Minibinder design against the anti-sigma factor antagonist from Dactylosporangium

Target sequence: MTDGIATGTVGGCVVVTPTGALDVATSPELHSLLHQTLDDGETRLVLDLSQVDFIDSTALRVLVSIHKRLREGGGFAVVCPHARIRRIFDLTALDRVLTLTDTVDEALEALSRPQP

Starting binder sequence: SSEEEERERLKEIYKKRSMKVVKRIEKLLKKEGKDDEETKEIKLAVKFLKEMLKEEGVGEDDVEDDDVEVDFKGYKSPLDALKKAQENFLKWFN

Predicted structure:
């Protein structure tokens, strides 16, 4: 388990929960953790931002890189209950590309649907 | 094929148009001079698009500065232009 980033498996999904700021200083660890999780064979990932109080463009590019890896055969959902951070997703149009939910339970439900 | 060549040509045109939108919004924000929370959020979104465009080979110097005081013809607002540029980039390049 990586310091400052909690991980667990729930309902067939890996749930990753960073805390605090996601910026140029902290995003490389998140990037490495998320991509390693996928390299290990996981295909369903929930990024829980409920304990994140700041993101920058570096963090957004991490999310794009994960989205690209999972768009063709996996699932990626982002838990974002805070309106301020939701507004950043609106301004970047990431809310039109990513699956955003208010809770982990909603994210798990979104990723549990049968795939063809 | 000629269809693949046309698609790549349109992608290049779109990349340059998106960088022009970035530069126009940066000039508008500088002219207004505000430092409130909304402006910080817009600056973050602009930085994100600019960085993604640079990864695709389009720098600020590759496009001419157009007159920023001209309105964003064909858009409801400068913010609408930014959101459409971001959305189209994500569709074309991800």
């Amino acid at each position: 388990m990586t310091d400052g980033i909690a991980t667990g498996t729930v309902g067939g999904c890996v749930v990753v929960t960073p805390t605090g700021a996601l910026d140029v200083a902290t995003s490389p660890e998140l990037h490495s953790l998320l991509h390693q999780t996928l390299d290990d064979g996981e295909t369903r990932l929930v990024l829980d931002l409920s304990q994140v109080d700041f993101i920058d463009s570096t963090a957004l590019r991490v999310l794009v890189s994960i989205h690209k890896r999972l768009r063709e055969g996996g699932g990626f959902a982002v838990v974002c209950p805070h309106a301020r951070i939701r507004r950043i997703f609106d301004l970047t149009a990431l809310d039109r590309v990513l699956t955003l939910t208010d809770t982990v339970d909603e994210a798990l439900e979104a990723l549990s649907r049968p795939q063809p | 094929s000629s269809e693949e060549e046309e698609r790549e040509r349109l992608k290049e045109i779109y990349k340059k148009r998106s960088m022009k939108v970035v530069k126009r919004i940066e000039k508008l924000l500088k002219k207004e001079g505000k430092d409130d929370e909304e402006t910080k959020e817009i600056k973050l979104a602009v930085k994100f698009l600019k960085e993604m465009l640079k990864e695709e080979g389009v720098g600020e110097d590759d496009v001419e500065d157009d007159d920023v005081e001209v309105d964003f013809k064909g858009y409801k607002s400068p913010l609408d232009a930014l959101k459409k540029a971001q959305e189209n980039f994500l569709k074309w390049f991800n």

All structures and binding outcomes described here were predicted by computation, and none was measured.

1. The first design carried p.Ile42Tyr + p.Ala45Met in binder helix 2, where Ile42 grazed target Leu91 and Ala45 rested against it. Predicted binding strength shrank, and the starting binder remained the parent sequence. Met45 still met Leu91, but Tyr42 had no steady partner and binder Leu79 lost its contact with that leucine. The added bulk may have crowded this patch, outweighing a new salt bridge from binder Glu56 to target Lys68.

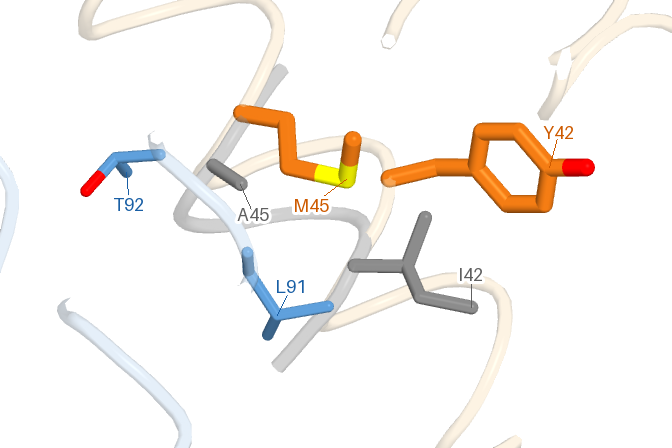
Binder p.Ile42Tyr + p.Ala45Met beside target Leu91 and Thr92, with old side chains gray, new ones orange and target residues blue. Here and below, any dashes link polar atoms that lie close in one sampled model; the description keeps to bonds found in a majority of the models.

2. Mutation p.Leu44Ala shortened a helix 2 residue that lay against target Asp56 and Ile88. Set against the parent sequence, its modelled binding was inferior, and it was dropped. Ala44 reached only Asp56, and binder Glu51 lost its hydrogen bond to target Ser57. A lone methyl group probably covered too little of the target.

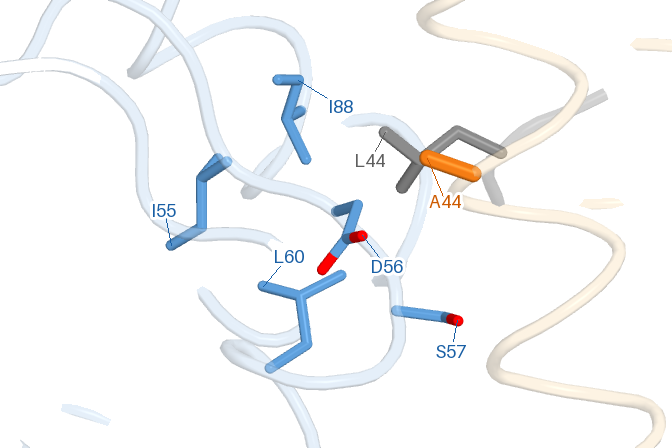
Binder p.Leu44Ala near target Asp56, Leu60 and Ile88.

3. In p.Met52Val + p.Lys83Ile, the helix 2 methionine had touched target Val64, while the helix 4 lysine had met target Leu91 and formed a salt bridge with Asp90. The predicted interaction suffered, and neither mutation was kept. Val52 made no steady contact, and Ile83 retained only Leu91. Shorter reach, lost charge pairing or both could have been responsible.

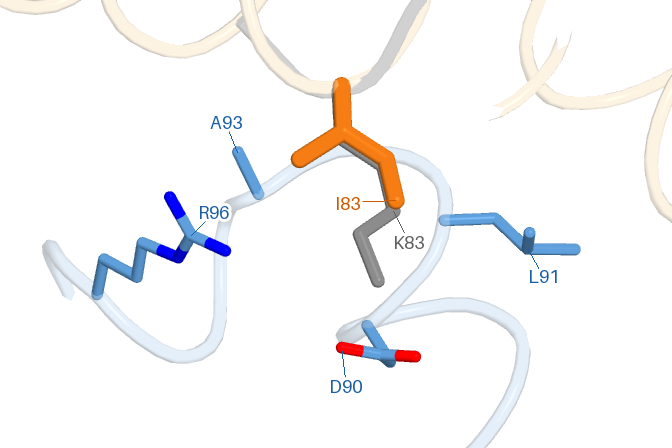
Binder p.Lys83Ile near target Asp90 and Leu91.

4. Design p.Glu87Arg + p.Leu90Ile altered helix 4, where Glu87 paired with target Arg96 and Leu90 sat against target Ala93, Leu94 and Val97. Computed binding strength persisted at about the same level, and the parent sequence was retained. Arg87 placed a positive charge near Arg96, while Ile90 kept Ala93 and Val97. The salt bridge therefore seemed dispensable, at least in this combination.

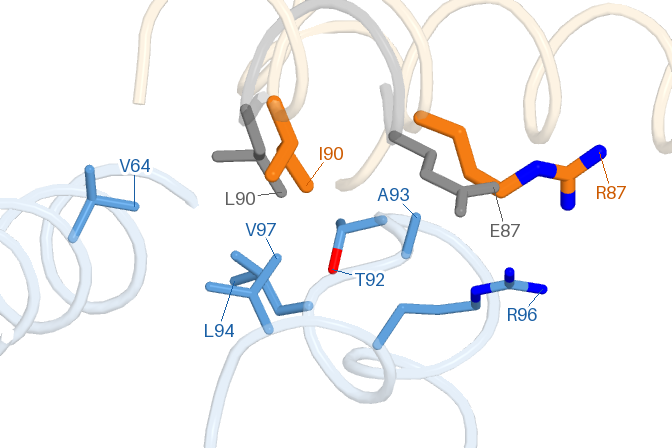
Binder p.Glu87Arg + p.Leu90Ile near target Ala93, Leu94, Arg96 and Val97.

5. Mutation p.Glu51Asn replaced a helix 2 glutamate that hydrogen-bonded to target Ser57 and formed a salt bridge with target Arg61. Its predicted binding was inferior to that of the parent sequence, so Glu51 stayed. Asn51 still leaned on Arg61 but made neither polar link, presumably because it was shorter and uncharged.

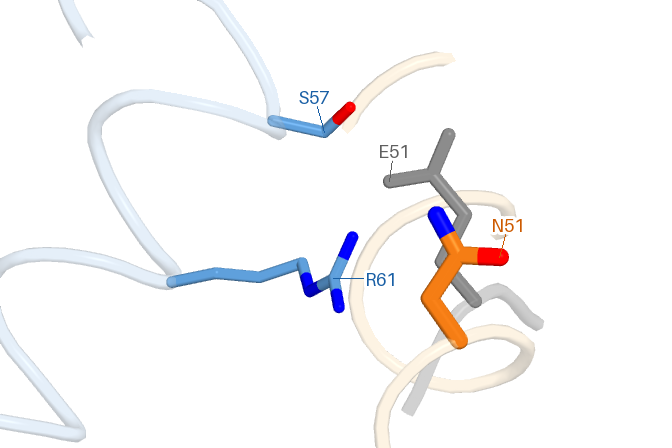
Binder p.Glu51Asn beside target Ser57 and Arg61.

6. Mutation p.Gln86His changed a helix 4 residue resting on target Thr92. The modelled interaction benefited, and this design became the parent sequence. His86 touched the same threonine, and binder Leu44 gained contact with target Leu60. The ring may have subtly changed how the binder sat, although its own contacts did not explain the gain.

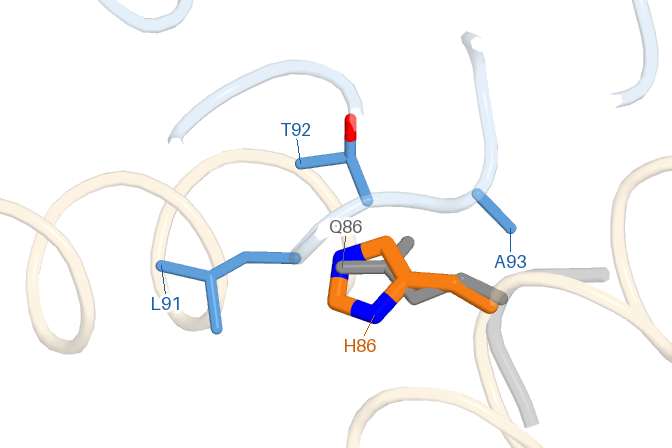
Binder p.Gln86His near target Leu91, Thr92 and Ala93.

7. Design p.Ala45Trp + p.Glu51Thr replaced the alanine facing target Leu91 and the glutamate linked to target Ser57 and Arg61. Predicted binding strength shrank sharply, and the design was discarded. The binder could not be placed reliably on the target, leaving no contacts to inspect. Tryptophan may have been too large for the space, and threonine could not have supplied the salt bridge.

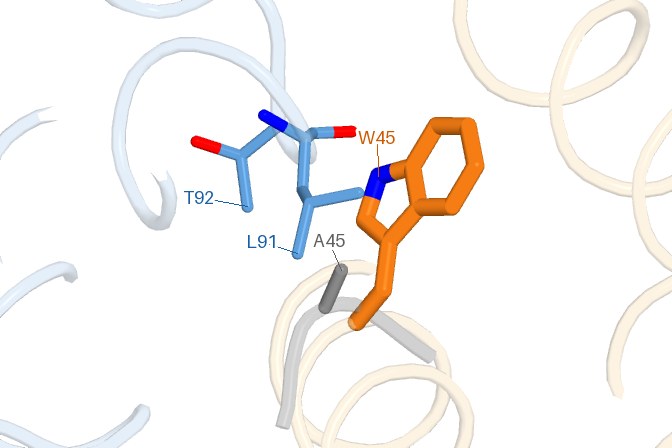
Binder p.Ala45Trp beside target Leu91 and Thr92.

8. Mutation p.Leu49Phe enlarged a helix 2 residue with no steady target contact. Compared with the parent sequence, its computed binding was inferior, and it was not kept. Phe49 found no partner either, while binder Glu41 lost contact with target Ile88. The effect was probably indirect, perhaps through the binder's own packing.

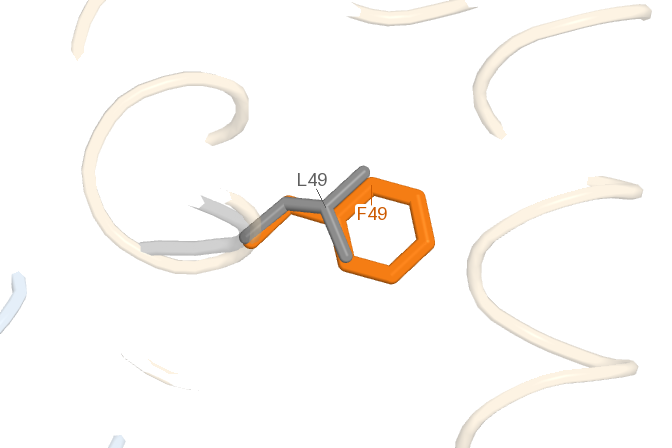
Binder p.Leu49Phe, with no target residue close enough to draw.

9. Mutation p.Leu44Val trimmed the leucine that now touched target Asp56, Leu60 and Ile88. The predicted interaction was essentially unaffected, and the parent sequence stood. Val44 kept Asp56 and exchanged the other partners for target Phe54. Unlike alanine, branched valine apparently offered enough nonpolar surface to make up for losing Ile88.

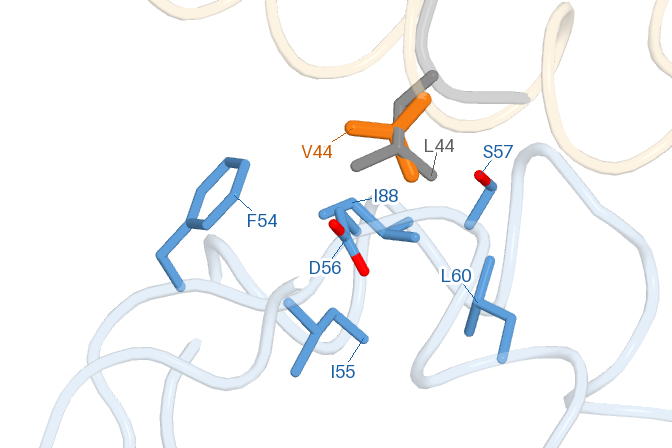
Binder p.Leu44Val near target Phe54, Asp56, Leu60 and Ile88.

10. Design p.Glu51Asp + p.His86Gln shortened the acid linked to target Ser57 and Arg61 and reverted the histidine on target Thr92. Modelled binding strength shrank, and the pair was dropped. Asp51 kept the salt bridge but lost the Ser57 hydrogen bond, Gln86 stayed on Thr92, and binder Leu44 left target Leu60. The shorter acid may have mattered, but the reversion also undid an earlier gain.

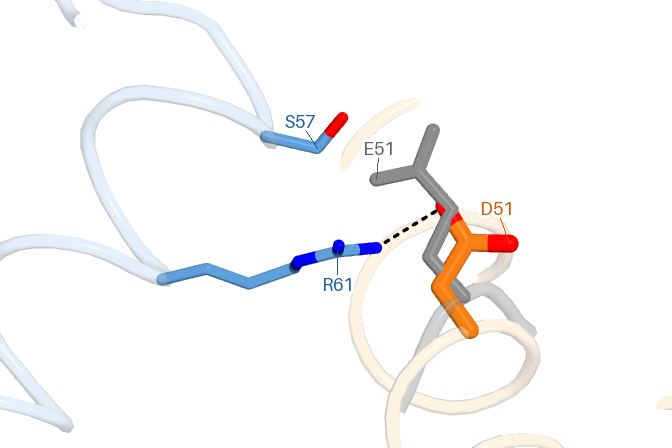
Binder p.Glu51Asp beside target Ser57 and Arg61.

11. Design p.Asp62Tyr + p.His86Gln combined the same reversion beside target Thr92 with a mutation in helix 3, where Asp62 had no steady target partner. Its predicted binding was superior, making it the new parent sequence. Tyr62 also stayed off the target, but Gln86 now hydrogen-bonded to the backbone of target Asp90 and Leu91. Binder Met52, Leu82 and Phe89 gained contacts with target Val64, Leu91 and Leu94, respectively, while binder Lys83 lost its salt bridge. Only Tyr62 distinguished this design from the starting binder, suggesting that it improved the fit indirectly.

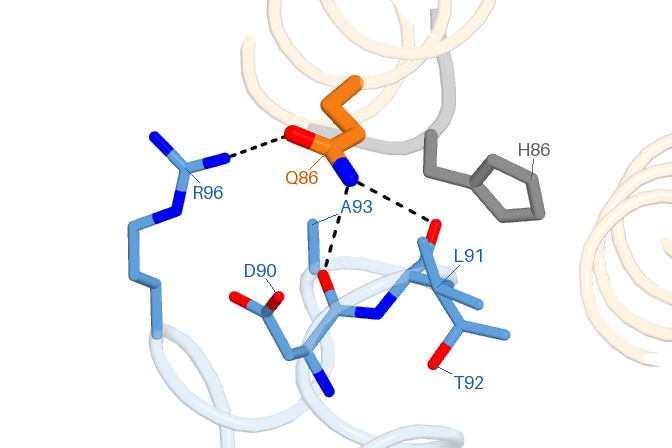
Binder p.His86Gln near target Asp90, Leu91, Thr92 and Ala93.

12. In p.Leu79Phe + p.Asn94Ile, the helix 4 leucine had only brushed target Leu91, and the terminal asparagine had just reached target Arg71. The computed interaction suffered greatly, and both mutations were rejected. Phe79 had no steady contact, whereas Ile94 met target Val64 and Lys68 and made a backbone hydrogen bond to Arg71. Binder Gln86 lost its hydrogen bonds to the target backbone, and binder Leu82 left Leu91. Those losses plausibly outweighed the new contacts.

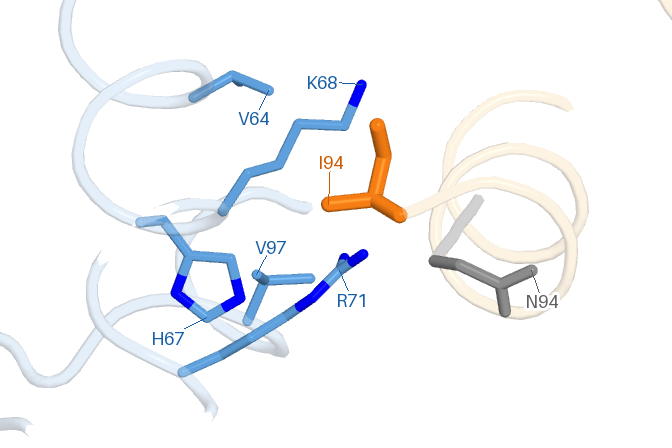
Binder p.Asn94Ile near target Val64, Lys68 and Arg71.

13. Design p.Ser18Gly + p.Lys84Leu changed residues in helices 1 and 4, neither in steady contact with the target. Predicted binding strength grew, and both mutations entered the parent sequence. The new residues also lacked target partners, and the only added contact joined binder Ala45 to target Thr92. A small adjustment of the fold was possible, but the contacts left the gain largely unexplained.

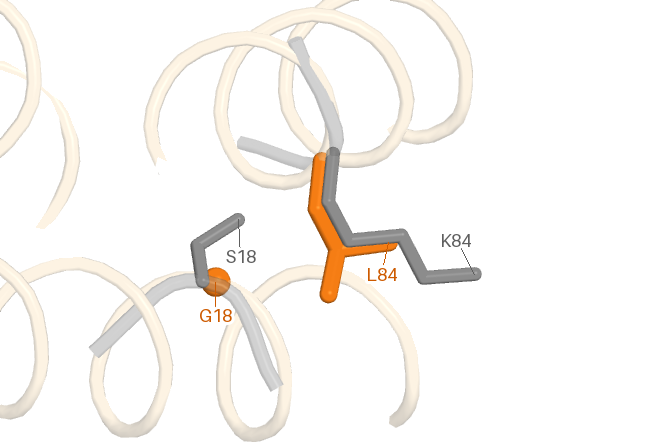
Binder p.Ser18Gly + p.Lys84Leu, with no target residue close enough to draw.

14. In p.Ile42Val + p.Phe48Gln, the isoleucine had grazed target Leu91, while the phenylalanine had nestled among target Ser57, Leu60, Arg61, Val64, Thr92 and Leu94. Set against the parent sequence, modelled binding was far inferior, and the design was dropped. No dependable arrangement of the complex emerged. Putting a polar amide into that largely hydrophobic pocket was the likelier cause, although it was not tested alone.

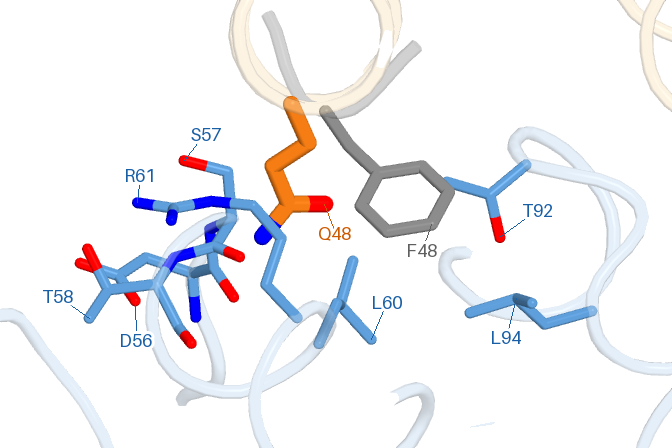
Binder p.Phe48Gln, laid onto the pose of the parent sequence, near target Ser57, Leu60, Arg61, Thr92 and Leu94.

15. Design p.Met52Trp + p.Leu82Met replaced the methionine lying on target Arg61 and Val64 and the leucine on target Leu91. The predicted interaction suffered heavily, and the parent sequence was kept. Trp52 touched only Val64, and Met82 scarcely reached Leu91. Binder Ala45, Glu51 and Phe93 also lost packing against the target, suggesting that the altered shapes disturbed both contacting helices.

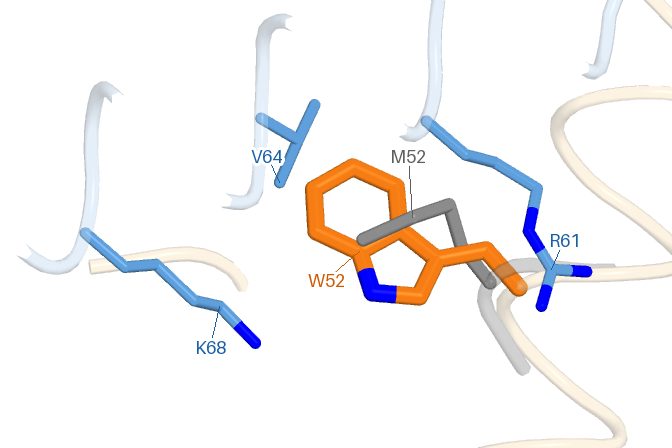
Binder p.Met52Trp near target Arg61, Val64 and Lys68.

16. Design p.Leu44Lys + p.Leu90Trp replaced one leucine touching target Asp56 and Ile88 and another touching target Ala93 and Arg96. Computed binding strength shrank greatly, and neither mutation was adopted. Lys44 met target Phe54 and Asp56 and hydrogen-bonded to the Ile55 backbone. Trp90 met target Ala93, Leu94 and Val97 and hydrogen-bonded to the Thr92 backbone. However, binder Ala45, Gln86 and Phe89 lost contacts. Partly burying a charge or accommodating a large ring may have cost more than the new bonds returned.

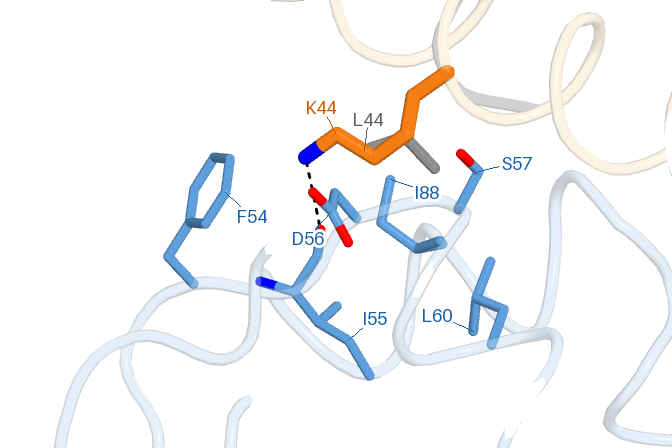
Binder p.Leu44Lys near target Phe54, Ile55, Asp56 and Ile88.

Design 13 was the best overall. It differed from the starting binder by p.Ser18Gly + p.Asp62Tyr + p.Lys84Leu and was predicted to bind far better, with a confidently modelled interface.

Final binder sequence: SSEEEERERLKEIYKKRGMKVVKRIEKLLKKEGKDDEETKEIKLAVKFLKEMLKEEGVGEDYVEDDDVEVDFKGYKSPLDALKLAQENFLKWFN

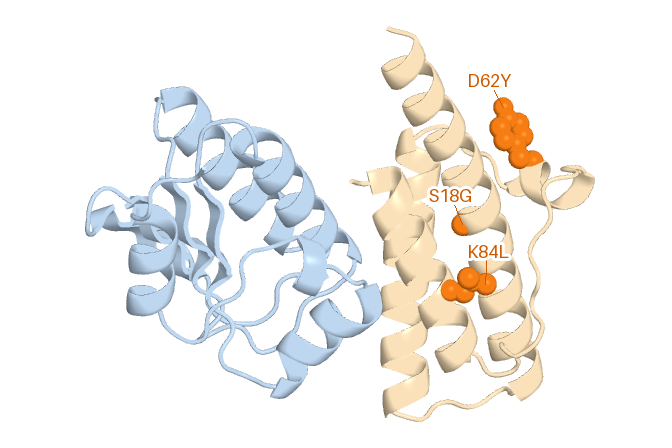
The final complex, with the target pale blue, the binder pale orange and side chains that differ from the start shown as orange spheres.

The predictions favored a hydrophobic center with polar edges, carried by binder helices 2 and 4. On helix 2, this meant aromatic Phe48 in the pocket around target Leu60, Val64 and Leu94, small Ala45 against target Leu91, leucine or valine at position 44, and flexible Met52 over Val64. Binder acids faced target Arg61 and Arg87, with the clearest support for Glu51, which also reached target Ser57.

On helix 4, the favored design used Gln86 to hydrogen-bond to the target backbone, amid nonpolar binder residues Leu82, Phe89, Leu90 and Phe93. Salt bridges from binder positions 83 and 87 appeared less important. The predictions argued against alanine at 44, phenylalanine at 49 and asparagine at 51. Paired mutations also cast doubt on extra bulk at 45, 52, 79 or 90, lysine at 44 and a polar residue at 48. Every retained mutation lay outside the contact surface, so the predictions favored preserving the central side chains while varying the scaffold around them.